The target is late endosomal/lysosomal adaptor and MAPK and MTOR activator 5, from Strongyloididae.

Target sequence: MNNLLEADAEEIFQKNENIQGILLTDKHGYPVFCKGTCTQNAAGAVSEIQRMAESLETSKIKHIKLENPISNFIITSDDTLTLAIHQKKK

Starting nanobody (VHH), numbered sequentially along the chain: ELQLVESGGGLVQAGGSLTVSCAASGFTFSDSAMHWSRQAPGKERELVATIINPRNTEYADTVKGRFTISRDNAKNTLYLQMNSLKPEDTAMYYCARIDIRGGLNPYWGQGTQVTVSG

This is the structural model for those sequences.
């Protein structure tokens, strides 16, 4: 398998033991790439969370952190793409 | 230093075809997933097509079946072949590297204007 994002994801996992999942989606929730704990079904949820957060302000929201006792979801967006990282705490 | 230079835009009649190109430097092009996006006046930038490797491509619904993304790793060049062009395809077209290691730290070039008349 020759997937360039797969190699990048493996590097992230190797350098960051706490990272459990990676999801890349467009603004409409179409999954571009997923690995680890993330599934294609999560792409819709991630994009909707980003869309709803942006309804709170006229400025774009770059980062969203969803936290529970065992993990974080870090959602980072640019003009075209949204990246979600599932990260175990500690 | 990372550089992305888009070219090949121009004026074309509806139903026509055009290929835009992106010359890349300052990073290992063959190791990088890439995309094309576009921005029309008064609208938000939208993703048009992505290429992870030659057989792993994705397209926006609005261009599916009409546009083809491709790459030439020997020339460090990304392409977008646009067929059956419509006035609504009029936009500034940009290429970009997909960099998940850097947390989506995008670099945008100047873009190339595509204008579809009629």
């Amino acid at each position: 398998m020759n997937n360039l994002l797969e190699a990048d994801a493996e590097e992230i996992f190797q350098k960051n033991e706490n990272i459990q999942g990676i999801l890349l989606t467009d603004k409409h929730g179409y999954p571009v790439f997923c690995k680890g704990t993330c599934t294609q079904n999560a792409a819709g949820a991630v994009s909707e969370i980003q869309r709803m957060a942006e309804s709170l302000e006229t400025s774009k929201i770059k980062h969203i952190k969803l936290e529970n006792p065992i993990s974080n979801f870090i959602i980072t967006s640019d003009d075209t793409l949204t990246l979600a990282i599932h990260q175990k705490k500690k | 230093e990372l550089q992305l230079v888009e070219s090949g835009g121009g004026l074309v009649q509806a139903g026509g075809s055009l290929t835009v190109s992106c010359a890349a430097s300052g990073f290992t092009f063959s190791d990088s997933a890439m995309h094309w996006s576009r921005q029309a006046p008064g609208k938000e930038r939208e993703l048009v097509a992505t290429i992870i490797n030659p057989r792993n491509t994705e397209y926006a619904d609005t261009v599916k079946g009409r546009f083809t993304i491709s790459r030439d790793n020997a020339k460090n060049t990304l392409y977008l072949q646009m067929n059956s062009l419509k006035p609504e395809d009029t936009a500034m077209y940009y290429c970009a590297r997909i960099d998940i290691r850097g947390g989506l730290n995008p670099y945008w070039g100047q873009g190339t204007q595509v204008t579809v008349s009629g």

Every structure and binding outcome described here comes from computation, and none from experiment.

## Mutant 1: positions 30 and 98

With threonine in place of both Ser30 in the binder's CDR1 and Ile98 in its CDR3, predicted affinity is far lower than for the starting design, which remains the baseline. Ser30 only grazes target Leu4, whereas Ile98 rests against target Leu5 and Leu81. The mutant cannot be placed reliably. A smaller, polar side chain probably suits those leucines poorly, though the mutations are not tested separately.

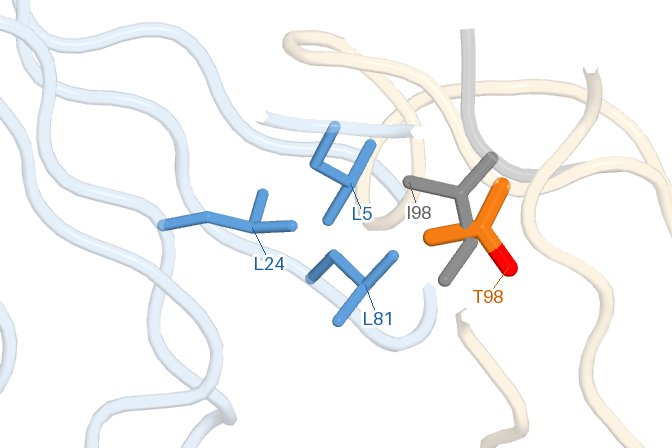
Threonine in place of Ile98, laid onto the baseline pose by target Leu5, Leu24 and Leu81, with the old side chain gray, the new one orange and target residues blue. Each close-up shows one of several predicted models, with close polar atoms joined by dashes; only those that persist from model to model count as bonds in the text.

## Mutant 2: position 31

Threonine in place of Asp31 in CDR1 leaves predicted affinity about the same. Either side chain merely brushes target Leu4, so the negative charge seems to matter little here. The baseline keeps aspartate.

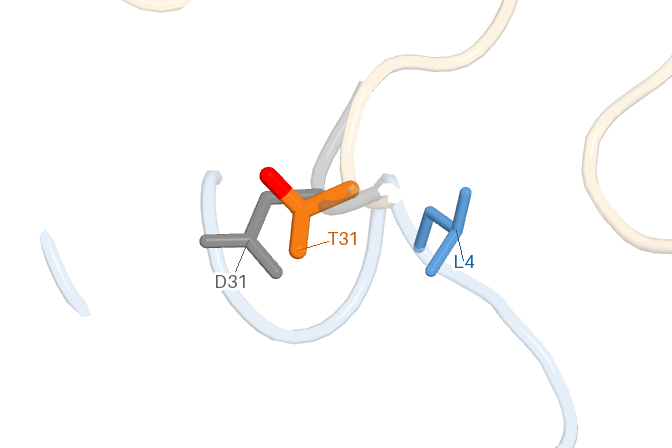
Threonine in place of Asp31, beside target Leu4.

## Mutant 3: positions 50 and 98

Leucine in place of Thr50 in CDR2, with tryptophan in place of Ile98 in CDR3, is strongly disfavored by the calculation. Thr50 hardly reaches target Val32, while Ile98 lies against target Leu5 and Leu81. No dependable pose emerges. The bulky indole may crowd those leucines, but the mutation at 50 could also contribute. Neither is kept.

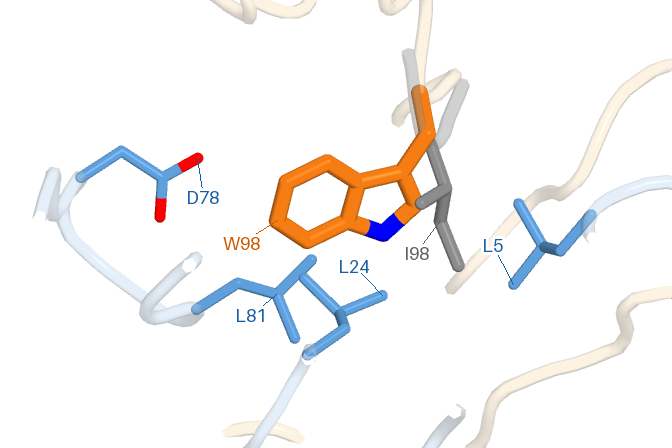
Tryptophan in place of Ile98, overlaid on the baseline pose near target Leu5, Leu24, Asp78 and Leu81.

## Mutant 4: positions 32 and 100

Aspartate in place of Ser32 in CDR1 and alanine in place of Ile100 in CDR3 are together expected to hurt greatly. Ser32 only skims target Leu4. Ile100, however, fits between the target's helix (Leu5, Asp8, Ala9, Ile12) and strands (Leu24, Leu83). Alanine would probably leave this mostly hydrophobic pocket underfilled, although a double mutant without a reliable pose cannot establish that. The baseline stands.

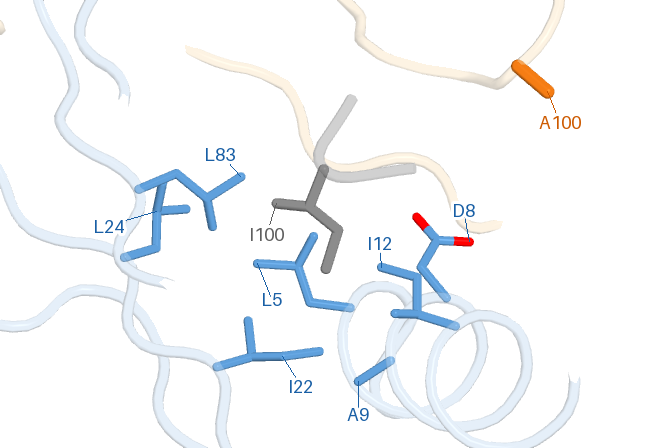
Alanine in place of Ile100, set on the baseline pose among target Leu5, Ala9, Ile12, Leu24 and Leu83.

## Mutant 5: positions 58 and 100

Predicted affinity hardly moves with leucine in place of both Glu58 in CDR2 and Ile100 in CDR3. Binder position 58 trades its hydrogen bond and packing with target Tyr30 for contact with Val32. Leu100 still meets target Leu5, Asp8 and Leu24, and gains Phe33 while losing Ala9, Ile12 and Leu83. Nearby, binder Arg101 adds packing against target Glu11, but binder Asp99 approaches the like-charged target Asp8. Gains and losses may cancel, and the baseline is unchanged.

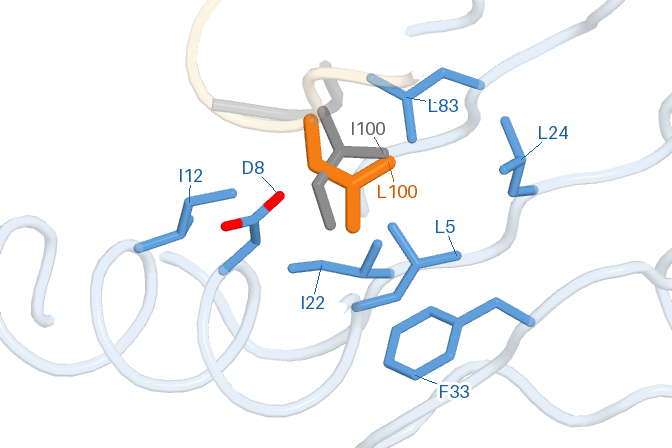
Leucine in place of Ile100, with target Leu5, Asp8, Leu24 and Phe33.

## Mutant 6: positions 35 and 53

Tyrosine in place of His35 in CDR1, with phenylalanine in place of Asn53 in CDR2, is computed to be unfavorable. The original residues make only marginal contact, His35 with target Thr80 and Leu81, and Asn53 with target Asn2 and Asn3. Larger aromatic side chains may be hard to accommodate, but the pose is uncertain and the contacts do not settle the cause. Both mutations are dropped.

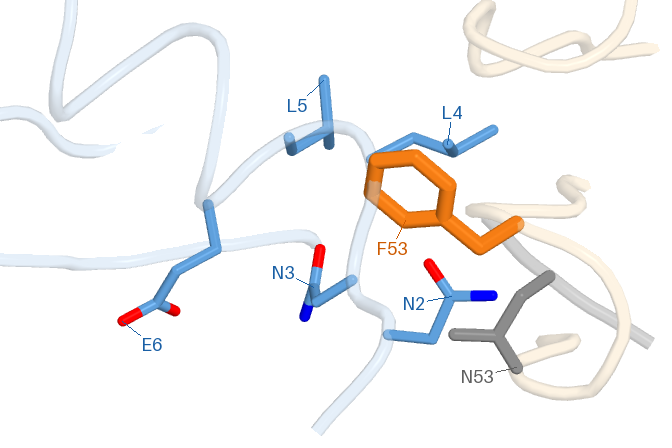
Phenylalanine in place of Asn53, laid onto the baseline pose beside target Asn2 through Glu6.

## Mutant 7: position 100

Methionine in place of the binder's Ile100 is computed to be roughly neutral. It preserves most pocket contacts, exchanging target Ile12 for Phe33. Again binder Arg101 gains packing with target Glu11, and binder Asp99 nears target Asp8. The pocket apparently accepts another hydrophobic side chain of similar volume. Isoleucine stays in the baseline.

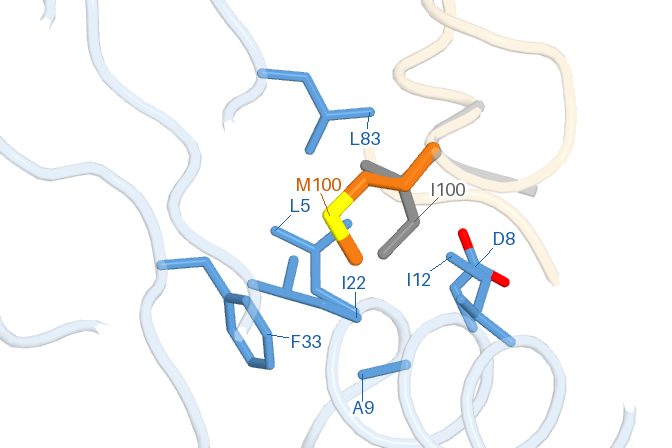
Methionine in place of Ile100, among target Leu5, Asp8, Ala9, Ile12, Phe33 and Leu83.

## Mutant 8: position 53

Glutamine in place of Asn53 in CDR2 makes little difference to predicted affinity and is not kept. The longer amide reaches target Leu4 as well as Asn2 and Asn3, but only lightly. In the binder's framework, Arg45 gains a salt bridge to target Asp79, while Trp108 loses its packing against target Thr80.

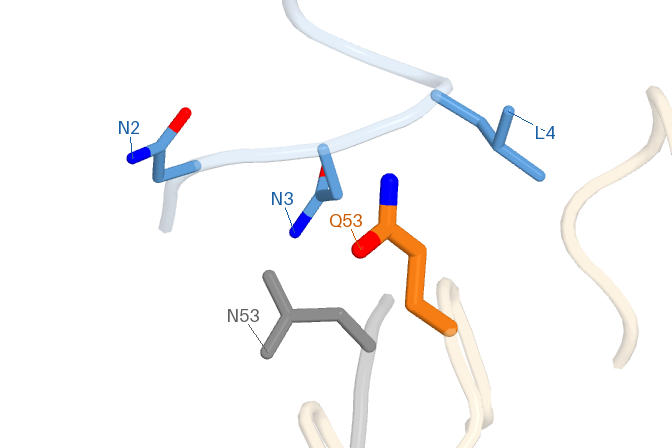
Glutamine in place of Asn53, near target Asn2, Asn3 and Leu4.

## Mutant 9: position 32

Asparagine in place of Ser32 in CDR1 is expected neither to help nor to hurt. Like serine, it sits at the fringe of the interface by target Leu4. A hydrogen bond appears between binder Asn105 and target Lys62 without evident benefit, and the baseline retains serine.

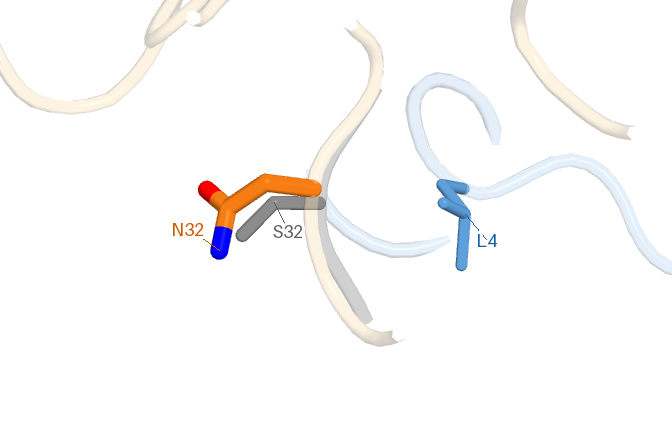
Asparagine in place of Ser32, next to target Leu4.

## Mutant 10: position 31

With serine in place of the binder's Asp31, predicted affinity is essentially unchanged, and the baseline stands. Contact with target Leu4 remains faint. Aspartate, threonine and serine behave alike, suggesting that this peripheral position has little preference among small polar residues.

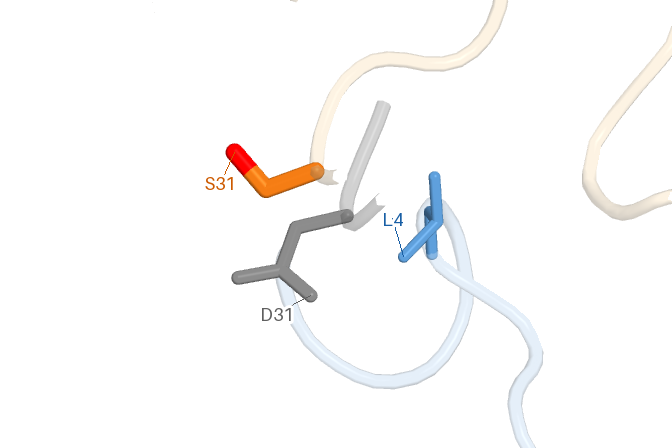
Serine in place of Asp31, alongside target Leu4.

## Mutant 11: position 101

Predicted affinity decreases sharply with glutamate in place of Arg101 in CDR3. Arginine forms salt bridges with Asp8 and Glu11 on the target's helix and lies against Asp8 and Ile12. The mutant has no trustworthy pose, but reversing the charge plausibly turns attraction into repulsion. Arginine is retained.

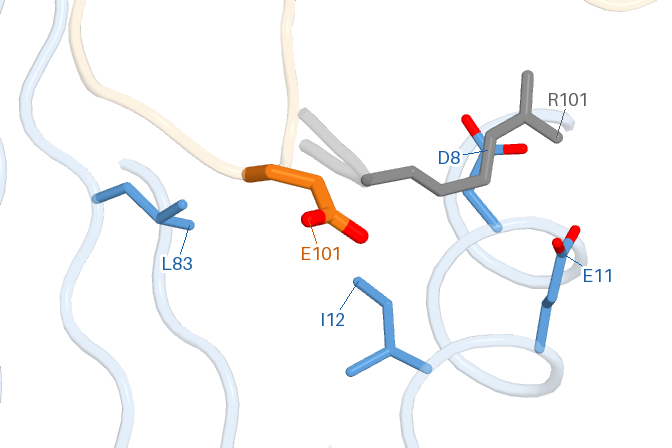
Glutamate in place of Arg101, overlaid on the baseline pose by target Asp8, Glu11, Ile12 and Leu83.

## Mutant 12: positions 56 and 58

Aspartate in place of Asn56 and lysine in place of Glu58, both in CDR2, are together favored by the calculation. Position 56 stays in glancing contact with target Asn3. Lys58 gives up glutamate's hydrogen bond and packing with target Tyr30 and lies along Pro31 and Val32. Its long aliphatic stem may suit that nonpolar surface, though neither mutation can be credited alone. The pair enters the baseline.

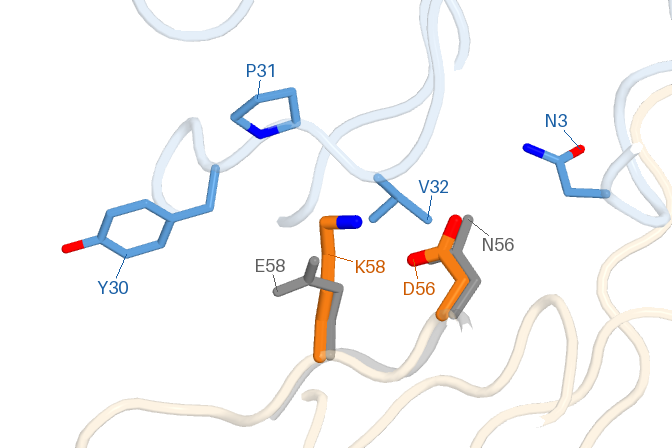
Lysine in place of Glu58 and aspartate in place of Asn56, with target Asn3, Tyr30, Pro31 and Val32.

## Mutant 13: position 101

Phenylalanine in place of the binder's Arg101 is computed to be highly unfavorable and is discarded. Its placement is uncertain, but an uncharged ring cannot replace the salt bridges to target Asp8 and Glu11. Taken with the glutamate result, this suggests that the site needs positive charge and that bulk is no substitute.

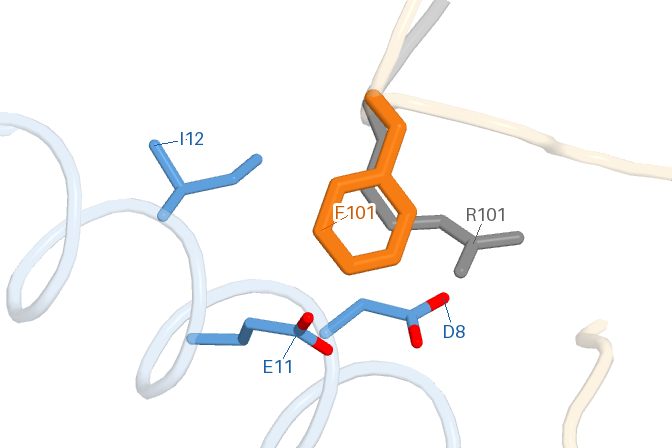
Phenylalanine in place of Arg101, near target Asp8, Glu11 and Ile12.

## Mutant 14: position 98

Leucine in place of the binder's Ile98 lowers predicted affinity. It keeps contact with target Leu5 but loses Leu81, and new packing between binder Leu104 and target Ser77 does not appear to compensate. Because leucine and isoleucine are isomers, shape probably matters here as well as hydrophobicity. The baseline keeps Ile98.

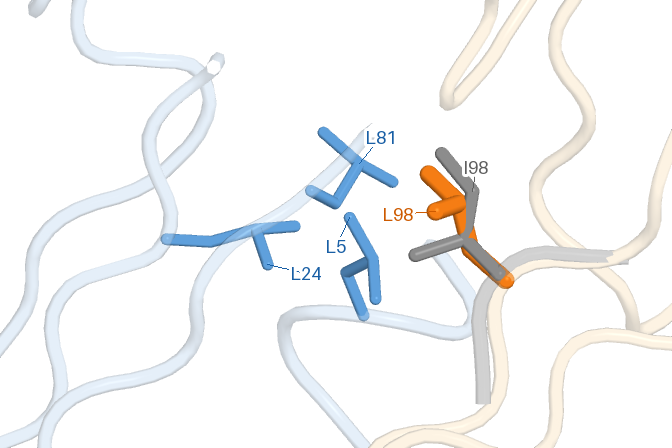
Leucine in place of Ile98, with target Leu5, Leu24 and Leu81.

## Mutant 15: positions 31 and 100

Leucine in place of Asp31 in CDR1, combined with arginine in place of Ile100 in CDR3, gives much lower predicted affinity. No convincing pose is found. Asp31 scarcely meets target Leu4 and tolerates other mutations, so the likelier cause is forcing a long, charged side chain into the hydrophobic pocket that Ile100 fills. Neither mutation carries forward.

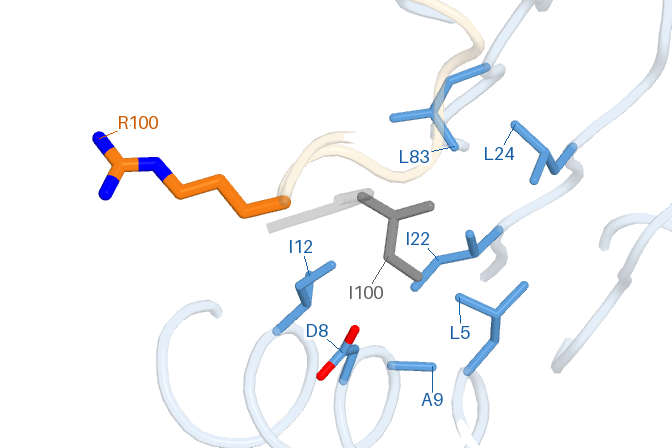
Arginine in place of Ile100, set on the baseline pose among target Leu5, Asp8, Ile12, Leu24 and Leu83.

## Mutant 16: position 52

With glutamate in place of Ile52 in CDR2, predicted affinity increases. Isoleucine rests against target Asn3 and Leu5. Glutamate keeps these contacts, adds Leu4, and hydrogen bonds to the backbone of Leu4 and Leu5. These residues begin the target's helix, where backbone NH groups typically lack partners, so the carboxylate probably caps it.

Elsewhere, binder Lys58 gains packing with target Tyr30, as does binder Arg101 with target Glu11. Binder Arg45 loses its packing against target Thr80, and binder Asp61 its hydrogen bond to Tyr30. Glu52 joins the baseline.

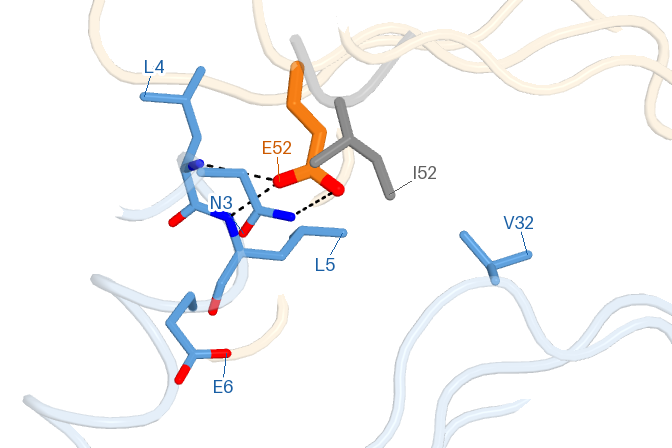
Glutamate in place of Ile52, by target Asn3, Leu4, Leu5, Glu6 and Val32.

## Mutant 17: positions 52 and 100

Serine in place of the binder's Glu52, with proline in place of its Ile100, is expected to hurt severely. Ser52 hydrogen bonds to target Asn3 and the Leu4 backbone but no longer engages Leu5. Pro100 retains target Leu5, Asp8, Ile12 and Leu83 while losing Ala9 and Leu24. Poorer capping, an underfilled pocket and proline's constraint on the loop could all contribute. The baseline is unchanged.

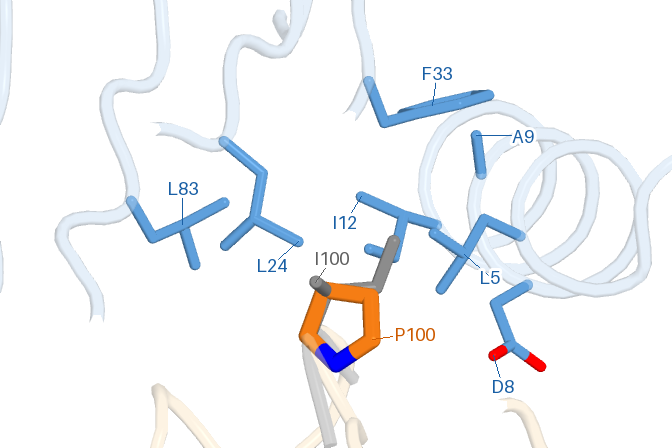
Proline in place of Ile100, among target Leu5, Asp8, Ala9, Ile12, Leu24 and Leu83.

## The best design and what the target wants

The best design has glutamate in place of Ile52, aspartate in place of Asn56 and lysine in place of Glu58. Its predicted affinity is far higher than that of the start, and its interface is modelled with moderate confidence.

Final sequence: ELQLVESGGGLVQAGGSLTVSCAASGFTFSDSAMHWSRQAPGKERELVATIENPRDTKYADTVKGRFTISRDNAKNTLYLQMNSLKPEDTAMYYCARIDIRGGLNPYWGQGTQVTVSG

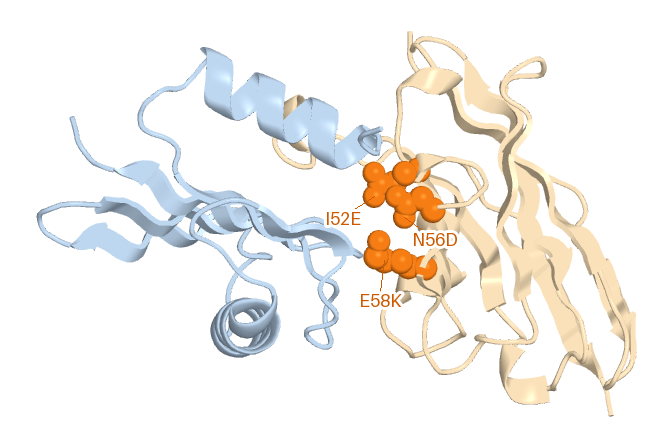
The final complex, with the target pale blue, the binder pale orange and side chains that differ from the start as orange spheres.

The predictions favor a hydrophobic CDR3 fitted against the target's helix and strands. Binder position 98 does best with isoleucine, spanning target Leu5 and Leu81. Position 100 needs a sizeable nonpolar side chain such as isoleucine or methionine, and leucine also appears acceptable. At 101, arginine is preferred opposite target Asp8 and Glu11.

In CDR2, the calculation favors Glu52 at the start of the target's helix, plus Asp56 and Lys58 as a pair. In the final model, Asp56 hydrogen bonds to target Asn3, and Lys58 lies against target Tyr30 and Val32. Other contacts go untested, including binder Leu104 with target Leu24 and Leu81 through Leu83, binder Leu47 with target Asp26, Thr80 and Leu81, and the salt bridge from binder Glu44 to target Lys27.

Modest polar swaps at binder positions 31, 32 and 53 are expected to change little. The predictions argue against removing the positive charge at 101 or reshaping 98. Less certainly, since the evidence comes from double mutants, they also disfavor alanine, arginine or proline at 100, and large aromatics at 35 and 53 together.